Designing a minibinder against ribosomal protein uS7m

The surface covered by this binder joined two kinds of chemistry: strands bearing isoleucines and prolines, and a neighboring helical stretch rich in charged residues and histidines, followed by a tryptophan in a loop. It belonged to the small ribosomal subunit protein uS7m of Xenopus laevis.

Target sequence: SPQYLDPETDKQVYSRPLEELSEQERTERELKIVRPIKAAPSNVTSSVFSDPTISKFTNMMMKGGNKNLSRSIMNQTLEQIKRTQLEKYYKAPEEERASIECNPYTIFHQALHNCQPIIGLTSILRGGKSYQVPTPLKENRRRFLAMKWLITECRDNKHRRTLMYEKLSQALLDAYQMQGEVVKKKHELHKMAEANRAFAHFRWW

Starting binder, 68 residues: NLYKYLYLDLYFLLYKLEEKKESGTSSIETIRRLRREIEEVIEKVKNGKISVRELEREVRRLEREVNA

The predicted pose of the binder on its target:
Amino acid sequence: SPQYLDPETDKQVYSRPLEELSEQERTERELKIVRPIKAAPSNVTSSVFSDPTISKFTNMMMKGGNKNLSRSIMNQTLEQIKRTQLEKYYKAPEEERASIECNPYTIFHQALHNCQPIIGLTSILRGGKSYQVPTPLKENRRRFLAMKWLITECRDNKHRRTLMYEKLSQALLDAYQMQGEVVKKKHELHKMAEANRAFAHFRWW
Amino acid sequence: NLYKYLYLDLYFLLYKLEEKKESGTSSIETIRRLRREIEEVIEKVKNGKISVRELEREVRRLEREVNA
């Protein structure tokens, strides 16, 4: 049987897009996908929330200061992603298994990256009229918008009896595959920015 | 102001590359190389390390490669 790996404690490698990772970093991620991972010690039970991206996302989900609820939702979401992808992995033919990502942190970070817009629109008032002017987005703003869109999409979901972690896990899996309403929203924003390209001179940055 | 338009053009090129990645019309390796090159030029603009003439040359080159 394969040797068990230690729990992943450095989540920063997952915050970068897959295509920016070195070969060594990619190999390490692939090994952790296919090998059993030891259960984390109890003093590491909060390690999911030591990831600054996951922590920020969890805080953005929080309603009324209920931190325990939002953390529970986030844990359940990641567990659901893992269950869904493991089921897909074991049902798939051997040839397809190498392409099936089962690590929920990799999926979360890649899904979040896929949802991040590159160009946004800023309203500029000129001559009494409001124009939507394309503007480059800073890294923090890109991430914030992607998180906001994922959370609001799940809250506005037409299937009101579906639990939040079920909706969020599906939204993240869809985004991981470059599908779903949040990725569509990103593309619609970019199309509007392109259509408004002529107004770029109204913004002095 | 040409410099500001060229800077914004770099971001539109990143968007175009994302569209090509999603449609599968370009190799993943080509997409990675061009994204890296565009981001390097963006960093030079942010750091003031590129003239308007150099920026125009780089943007024109990148436009040709992205649209190829």
């Amino acid at each position: 049987s394969p040797q068990y790996l230690d729990p992943e404690t450095d989540k920063q490698v997952y915050s970068r897009p897959l295509e920016e990772l070195s070969e060594q970093e990619r190999t390490e991620r692939e090994l952790k996908i296919v090998r059993p991972i030891k259960a984390a010690p109890s003093n590491v039970t909060s390690s999911v929330f030591s990831d600054p991206t996951i922590s920020k996302f969890t805080n953005m989900m929080m309603k009324g200061g209920n931190k325990n609820l939002s953390r529970s939702i986030m844990n359940q979401t990641l567990e659901q992603i893992k269950r869904t992808q493991l089921e897909k992995y074991y049902k798939a033919p051997e040839e397809e298994r190498a392409s099936i990502e089962c690590n929920p942190y990799t999926i979360f970070h890649q899904a979040l990256h896929n949802c991040q817009p590159i160009i946004g629109l800023t309203s500029i008032l000129r001559g009494g009229k409001s124009y939507q002017v394309p503007t480059p987005l800073k890294e923090n703003r890109r991430r914030f918008l992607a998180m906001k869109w994922l959370i609001t999409e799940c809250r506005d979901n037409k299937h009101r009896r579906t639990l939040m972690y079920e909706k969020l896990s599906q939204a993240l899996l869809d985004a991981y595959q470059m599908q779903g309403e949040v990725v569509k929203k990103k593309h619609e924003l970019h199309k509007m920015a392109e259509a408004n390209r002529a107004f770029a001179h109204f913004r002095w940055w | 102001n040409l410099y500001k338009y060229l800077y914004l053009d770099l971001y539109f090129l990143l968007y175009k590359l994302e569209e090509k990645k999603e449609s599968g019309t370009s190799s993943i390796e080509t997409i990675r190389r061009l994204r890296r090159e565009i981001e390097e030029v963006i960093e030079k603009v942010k750091n003031g390390k590129i003239s308007v003439r150099e920026l125009e040359r780089e943007v024109r080159r990148l436009e040709r490669e992205v649209n190829a």

The binder lay against this surface mainly through the first of its three helices. Each variant was made from the best design so far, the incumbent, and compared with it. All structures and binding outcomes here were computed predictions, and none was measured in an assay.

1. The first variant combined Y11→L and E40→R. Binder Y11 rested on target I118, I119 and P136, while E40 had no steady partner. On the matter of these changes, predicted binding was essentially unaffected. L11 kept all three contacts, suggesting that an aliphatic side chain could cover this nonpolar patch as well as a ring. The starting design remained the incumbent.

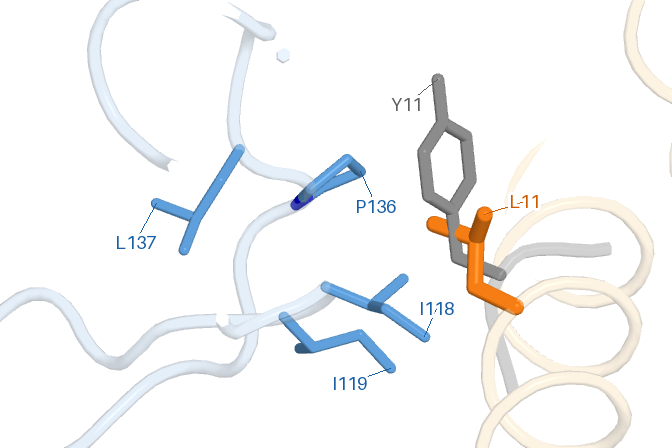
Y11→L beside target I118, I119 and P136, with the old side chain gray, the new one orange and target residues blue. Only one of the repeated predictions is pictured each time, with dashes for its possible hydrogen bonds; a bond that most other predictions lack is treated as absent in the text.

2. Y5→G and F12→Q replaced two aromatic residues. Y5 touched target A200 and hydrogen-bonded to H201, and F12 spanned target I119, P134, A193, E194 and R197. What the pair did to this binder was lower its predicted affinity. G5 made no lasting contact, and Q12 reached only I119 and E194. Lost packing was a likely cause, perhaps along with glycine's weak helix propensity, but neither change could be singled out.

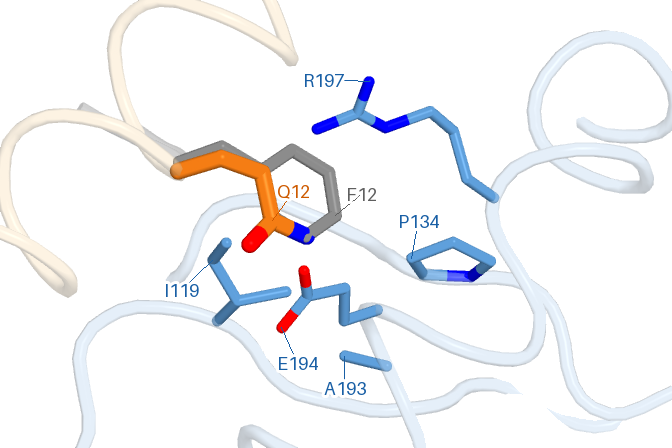
F12→Q among target I119, P134, A193, E194 and R197.

3. Y11→L, at the nonpolar strand patch, returned with K21→E, which altered a lysine salt-bridged to target E19. Relative to the incumbent, the pair seemed to leave modelled complex formation unaffected. The binder shifted and the bridge disappeared, but L11 held the tyrosine's contacts. The bridge was probably dispensable.

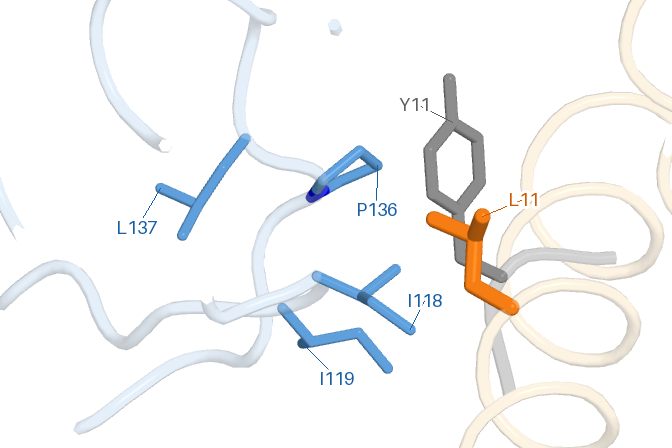
Y11→L with target I118, I119, P136 and L137.

4. F12→E put a charge in place of the ring spanning strands and helix, and R32→E changed a second-helix residue that touched target E19 and hydrogen-bonded to its backbone. As far as predicted binding went, the variant was neutral. E32 lost contact, while E12 formed a salt bridge with target R197 that may have compensated for the ring's packing.

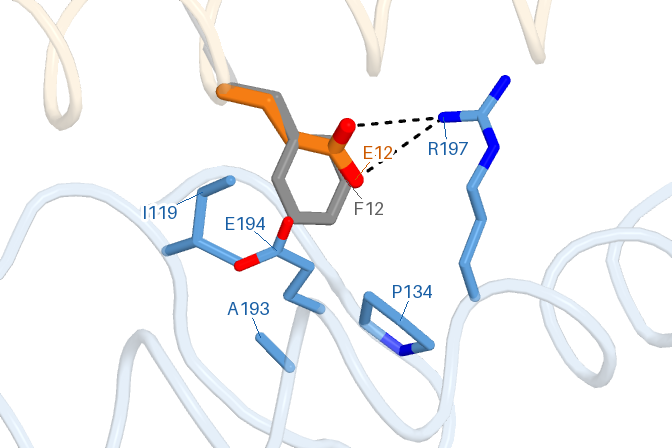
F12→E near target I119, E194 and R197.

5. L14→R and R32→Q changed residues lying against target I118 and E19, respectively. Introducing them was predicted to leave binding intact. R14 still touched I118, though near the like charge of target R142, and Q32 had no steady partner. Arginine's long hydrocarbon stem plausibly stood in for leucine.

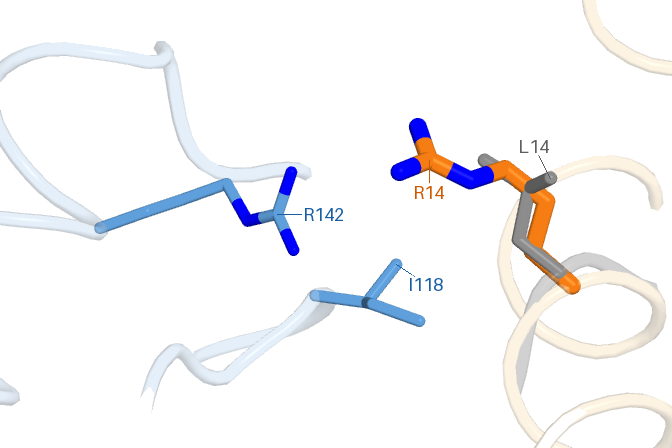
L14→R beside target I118 and R142.

6. Y7→V came with E39→H. Y7 only grazed target P136, and E39 made no regular contact. Computed binding was about the same. Neither new side chain engaged the target, so both positions appeared peripheral in this design.

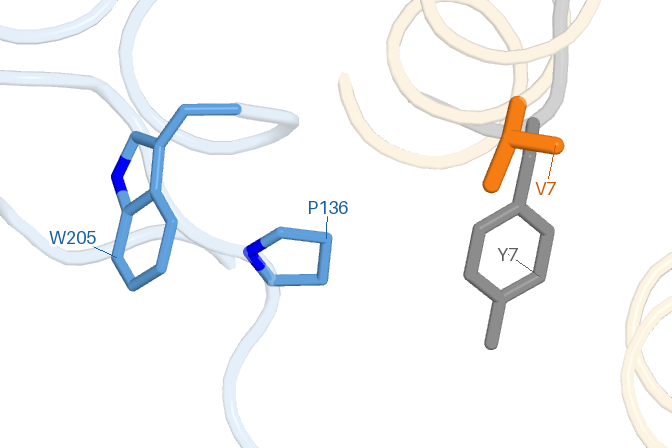
Y7→V near target P136 and W205.

7. K4→E reversed the charge of a residue lying on target W204, and N67→Y altered a third-helix position with no steady contact. Their effect was to raise predicted affinity, and the variant became the incumbent. E4 kept the packing and added a hydrogen bond to W204, while Y67 stayed out of contact. Elsewhere, binder Y15 reached target I119 and binder E18 lost its bridge to target K186. A carboxylate can accept a hydrogen bond from tryptophan, making E4 a plausible contributor, although it was not tested alone.

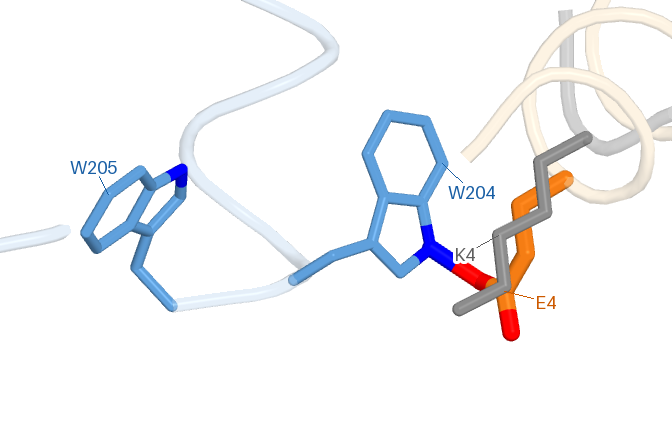
K4→E beside target W204 and W205.

8. Y7→L and Y11→Q both faced the strands, where Y7 now rested on target P136 and Y11 covered I118, I119 and P136. Relative to the incumbent, the pair seemed to disfavor modelled complex formation strongly. L7 only brushed P136, and Q11 lost both isoleucines. Since leucine had been tolerated at position 11, a polar amide probably suited this greasy patch poorly, though L7 may have shared the blame.

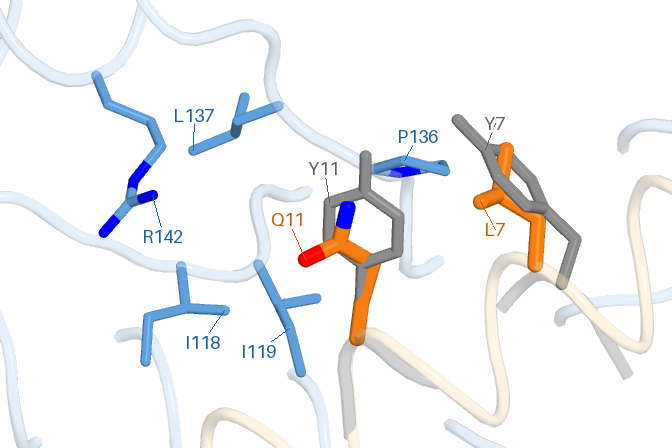
Y11→Q and Y7→L with target I118, I119 and P136.

9. L8→F was paired with F12→N. L8 lay along target P134, T135 and P136, and F12 still bridged strands and helix. As far as predicted binding went, the pair was detrimental. F8 reached into the site that F12 had occupied, while N12 touched only target E194, with a hydrogen bond. Moving the ring by one helical turn apparently did not replace two well-placed hydrophobic side chains.

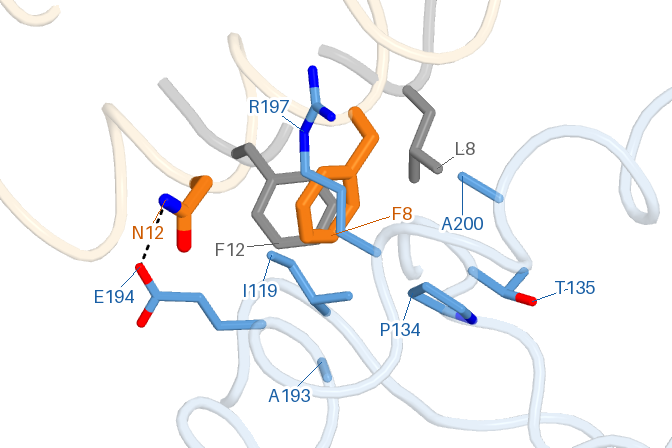
L8→F and F12→N among target I119, P134, T135, E194 and R197.

10. Y3→R changed a residue with no steady partner, and Y15→V shortened one that touched target I119 and H190 and hydrogen-bonded to E194. Introducing both raised predicted binding, and both were carried forward. R3 remained free of the target, while V15 gave up E194 and sat against I118, I119 and H190. A compact nonpolar group may have fitted better beside the isoleucines, but its effect was not separated from that of R3.

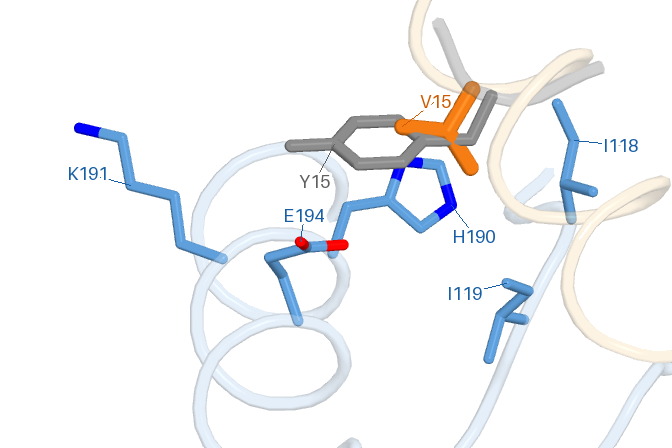
Y15→V among target I118, I119, H190 and E194.

11. Y5→I was combined with Y11→L. Y5 lay against target H201 and W204, hydrogen-bonding to the histidine, and Y11 covered the strand patch. On the matter of this pair, predicted binding improved, giving a new incumbent. I5 kept both neighbors without the hydrogen bond, L11 kept its patch, and binder Y7 and L8 gained contact with target P136 and I119, respectively. The earlier neutral results with L11 hinted that I5, or the combination on this background, allowed better nonpolar packing.

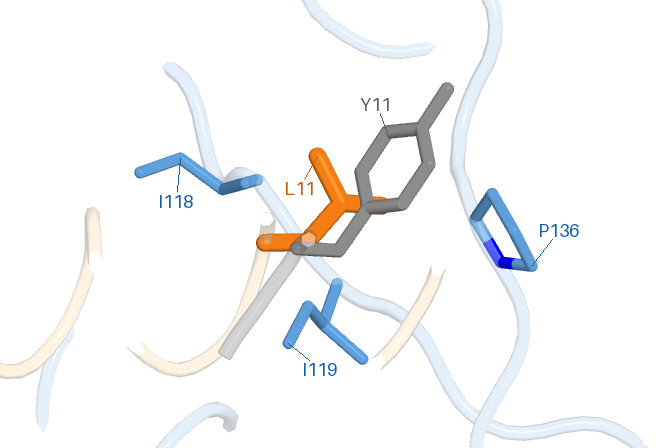
Y11→L against target I118, I119 and P136.

12. F12→L replaced the ring between strands and helix, and E19→R replaced a binder glutamate close to the like-charged target E194. What they did was keep expected affinity about level, so the incumbent stood. L12 retained target I119, E194 and R197, and R19 formed a salt bridge with E194. Either leucine sufficed, or the bridge offset some lost packing.

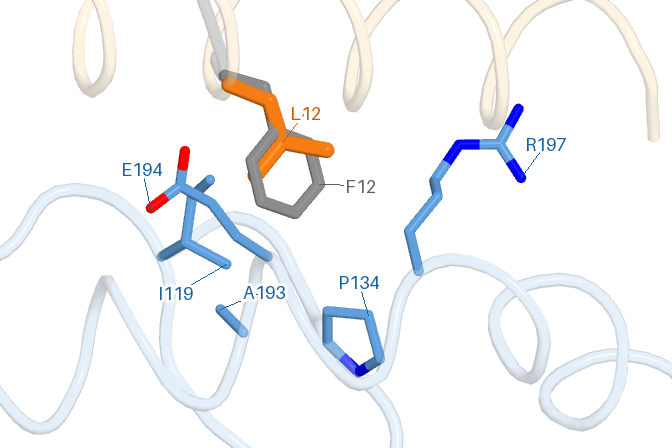
F12→L among target I119, P134, A193, E194 and R197.

13. F12→D, at the same junction, came with K21→H, at a position by then out of contact. Relative to the incumbent, modelled complex formation seemed far less favorable. D12 paired with target R197 but sat near the negative E194, H21 touched target H113, and the binder shifted. Aspartate, shorter than the glutamate tolerated earlier, may have been unable to reach R197 without disturbing the surrounding packing.

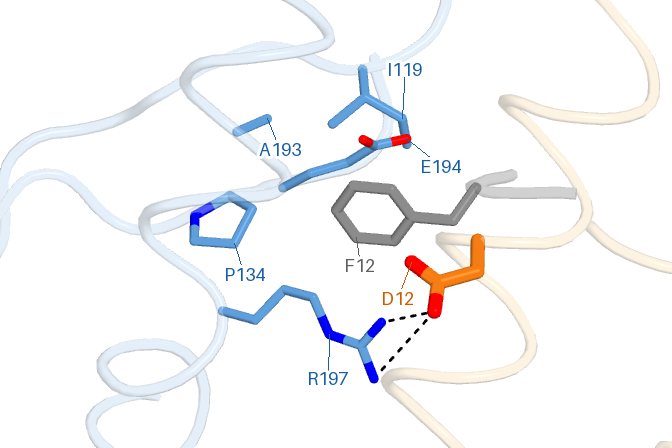
F12→D near target I119, E194 and R197.

14. E19→R again altered the binder glutamate near target E194, now with R32→N, at a residue that no longer touched the target. As far as computed binding went, the variant was neutral. R19 bridged to E194, N32 stayed free, and binder E63 paired with target R197. These bridges seemed to add little, perhaps because water competes well for charged groups.

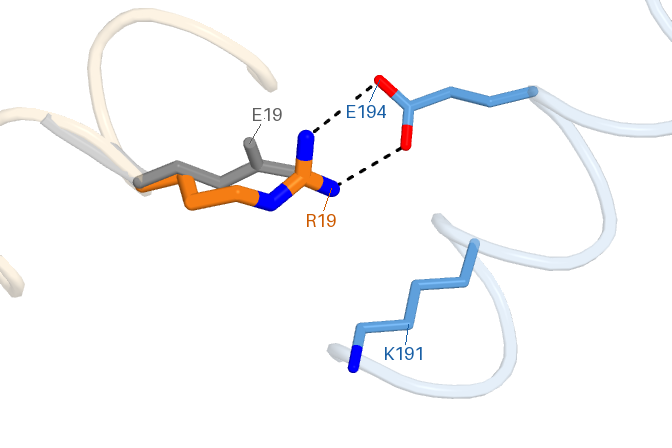
Binder E19→R beside target K191 and E194.

15. F12→D again replaced the bridging ring, this time with E22→D. E22 touched target M178 and hydrogen-bonded to H187. Introducing the pair sharply lowered predicted binding. D22 kept those contacts and added a salt bridge to target K186, while D12 held only R197. The binder shifted again, separating its I5, Y7 and L8 from target W204, P136 and I119, respectively. The same losses in variant 13 pointed to D12 as the likely cause.

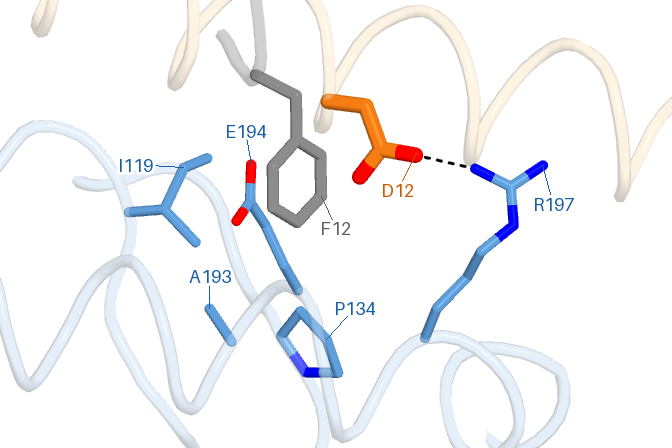
F12→D among target I119, P134, A193, E194 and R197.

16. E4→R and L8→F enlarged two residues. E4 lay on target W204, and L8 on target I119, P134, T135 and P136. On the matter of these changes, predicted binding suffered greatly. R4 left W204 for a hydrogen bond to the backbone of target R203, and F8 traded I119 for A200. Binder I5, L11 and F12 also lost some packing. The ring may have crowded its neighbors, but the charge reversal could have mattered too.

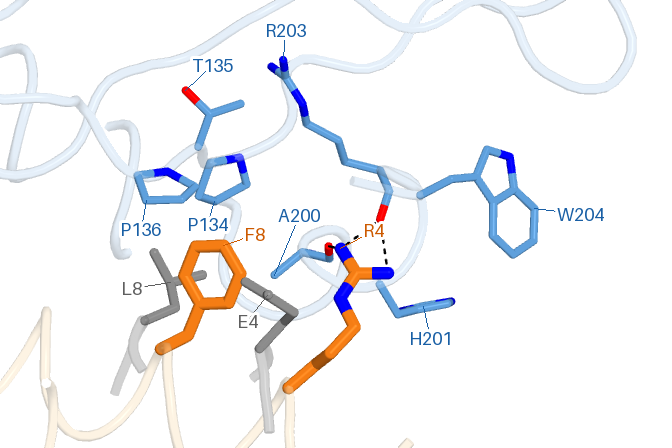
L8→F and E4→R with target P134, P136, A200, R203 and W204.

17. D9→N neutralized an aspartate salt-bridged to target R197, and K21→E reversed a charge with no steady partner. What they did to this binder was keep predicted affinity roughly unchanged. E21 made no contact, while N9 hydrogen-bonded to R197, suggesting that a neutral polar partner was enough there.

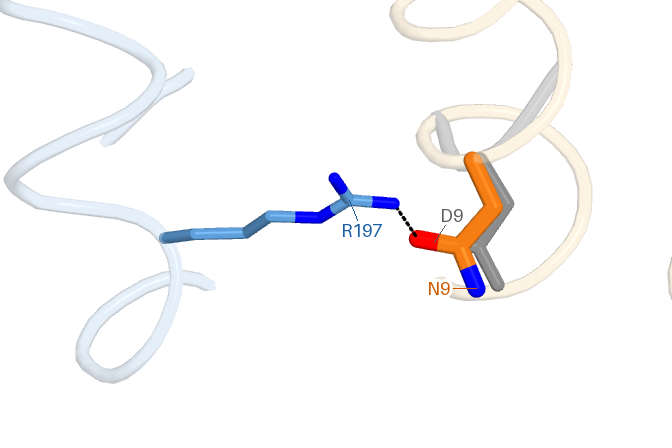
D9→N beside target R197.

The best design overall was variant 11, which carried Y3→R, K4→E, Y5→I, Y11→L, Y15→V and N67→Y. It was predicted to bind far better than the start, and its interface was modelled with confidence.

Final sequence: NLREILYLDLLFLLVKLEEKKESGTSSIETIRRLRREIEEVIEKVKNGKISVRELEREVRRLEREVYA

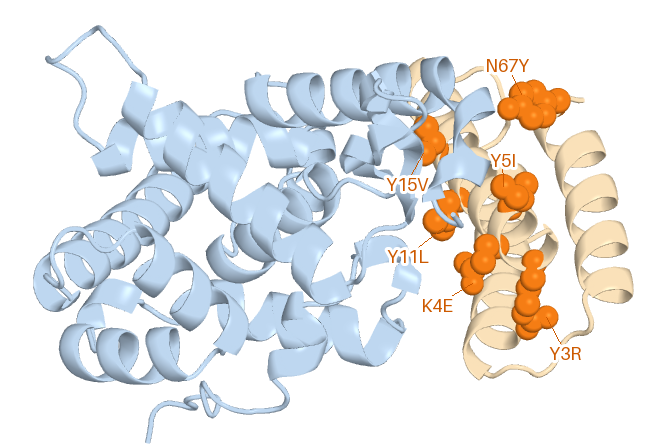
The final complex, with the target pale blue, the binder pale orange and side chains that differ from the start as orange spheres.

The predictions favored a continuous nonpolar face on the binder's first helix. L8, L11 and a compact V15 covered the target's strands, F12 joined that patch to the target helix, and Y7 rested on target P136. At one end, I5 met target H201 and W204, with an acidic E4 also on W204. Polar contacts lined the edge: binder D9 with target R197, E18 with K186, and E22 with H187. Adding or removing peripheral salt bridges generally made little predicted difference.

Because changes came in pairs, the cautions remained inferences. Position 12 accepted leucine or glutamate, but the predictions argued against aspartate there, and less clearly against asparagine or glutamine. They also disfavored variants with glycine at 5, glutamine at 11, phenylalanine at 8 or arginine at 4.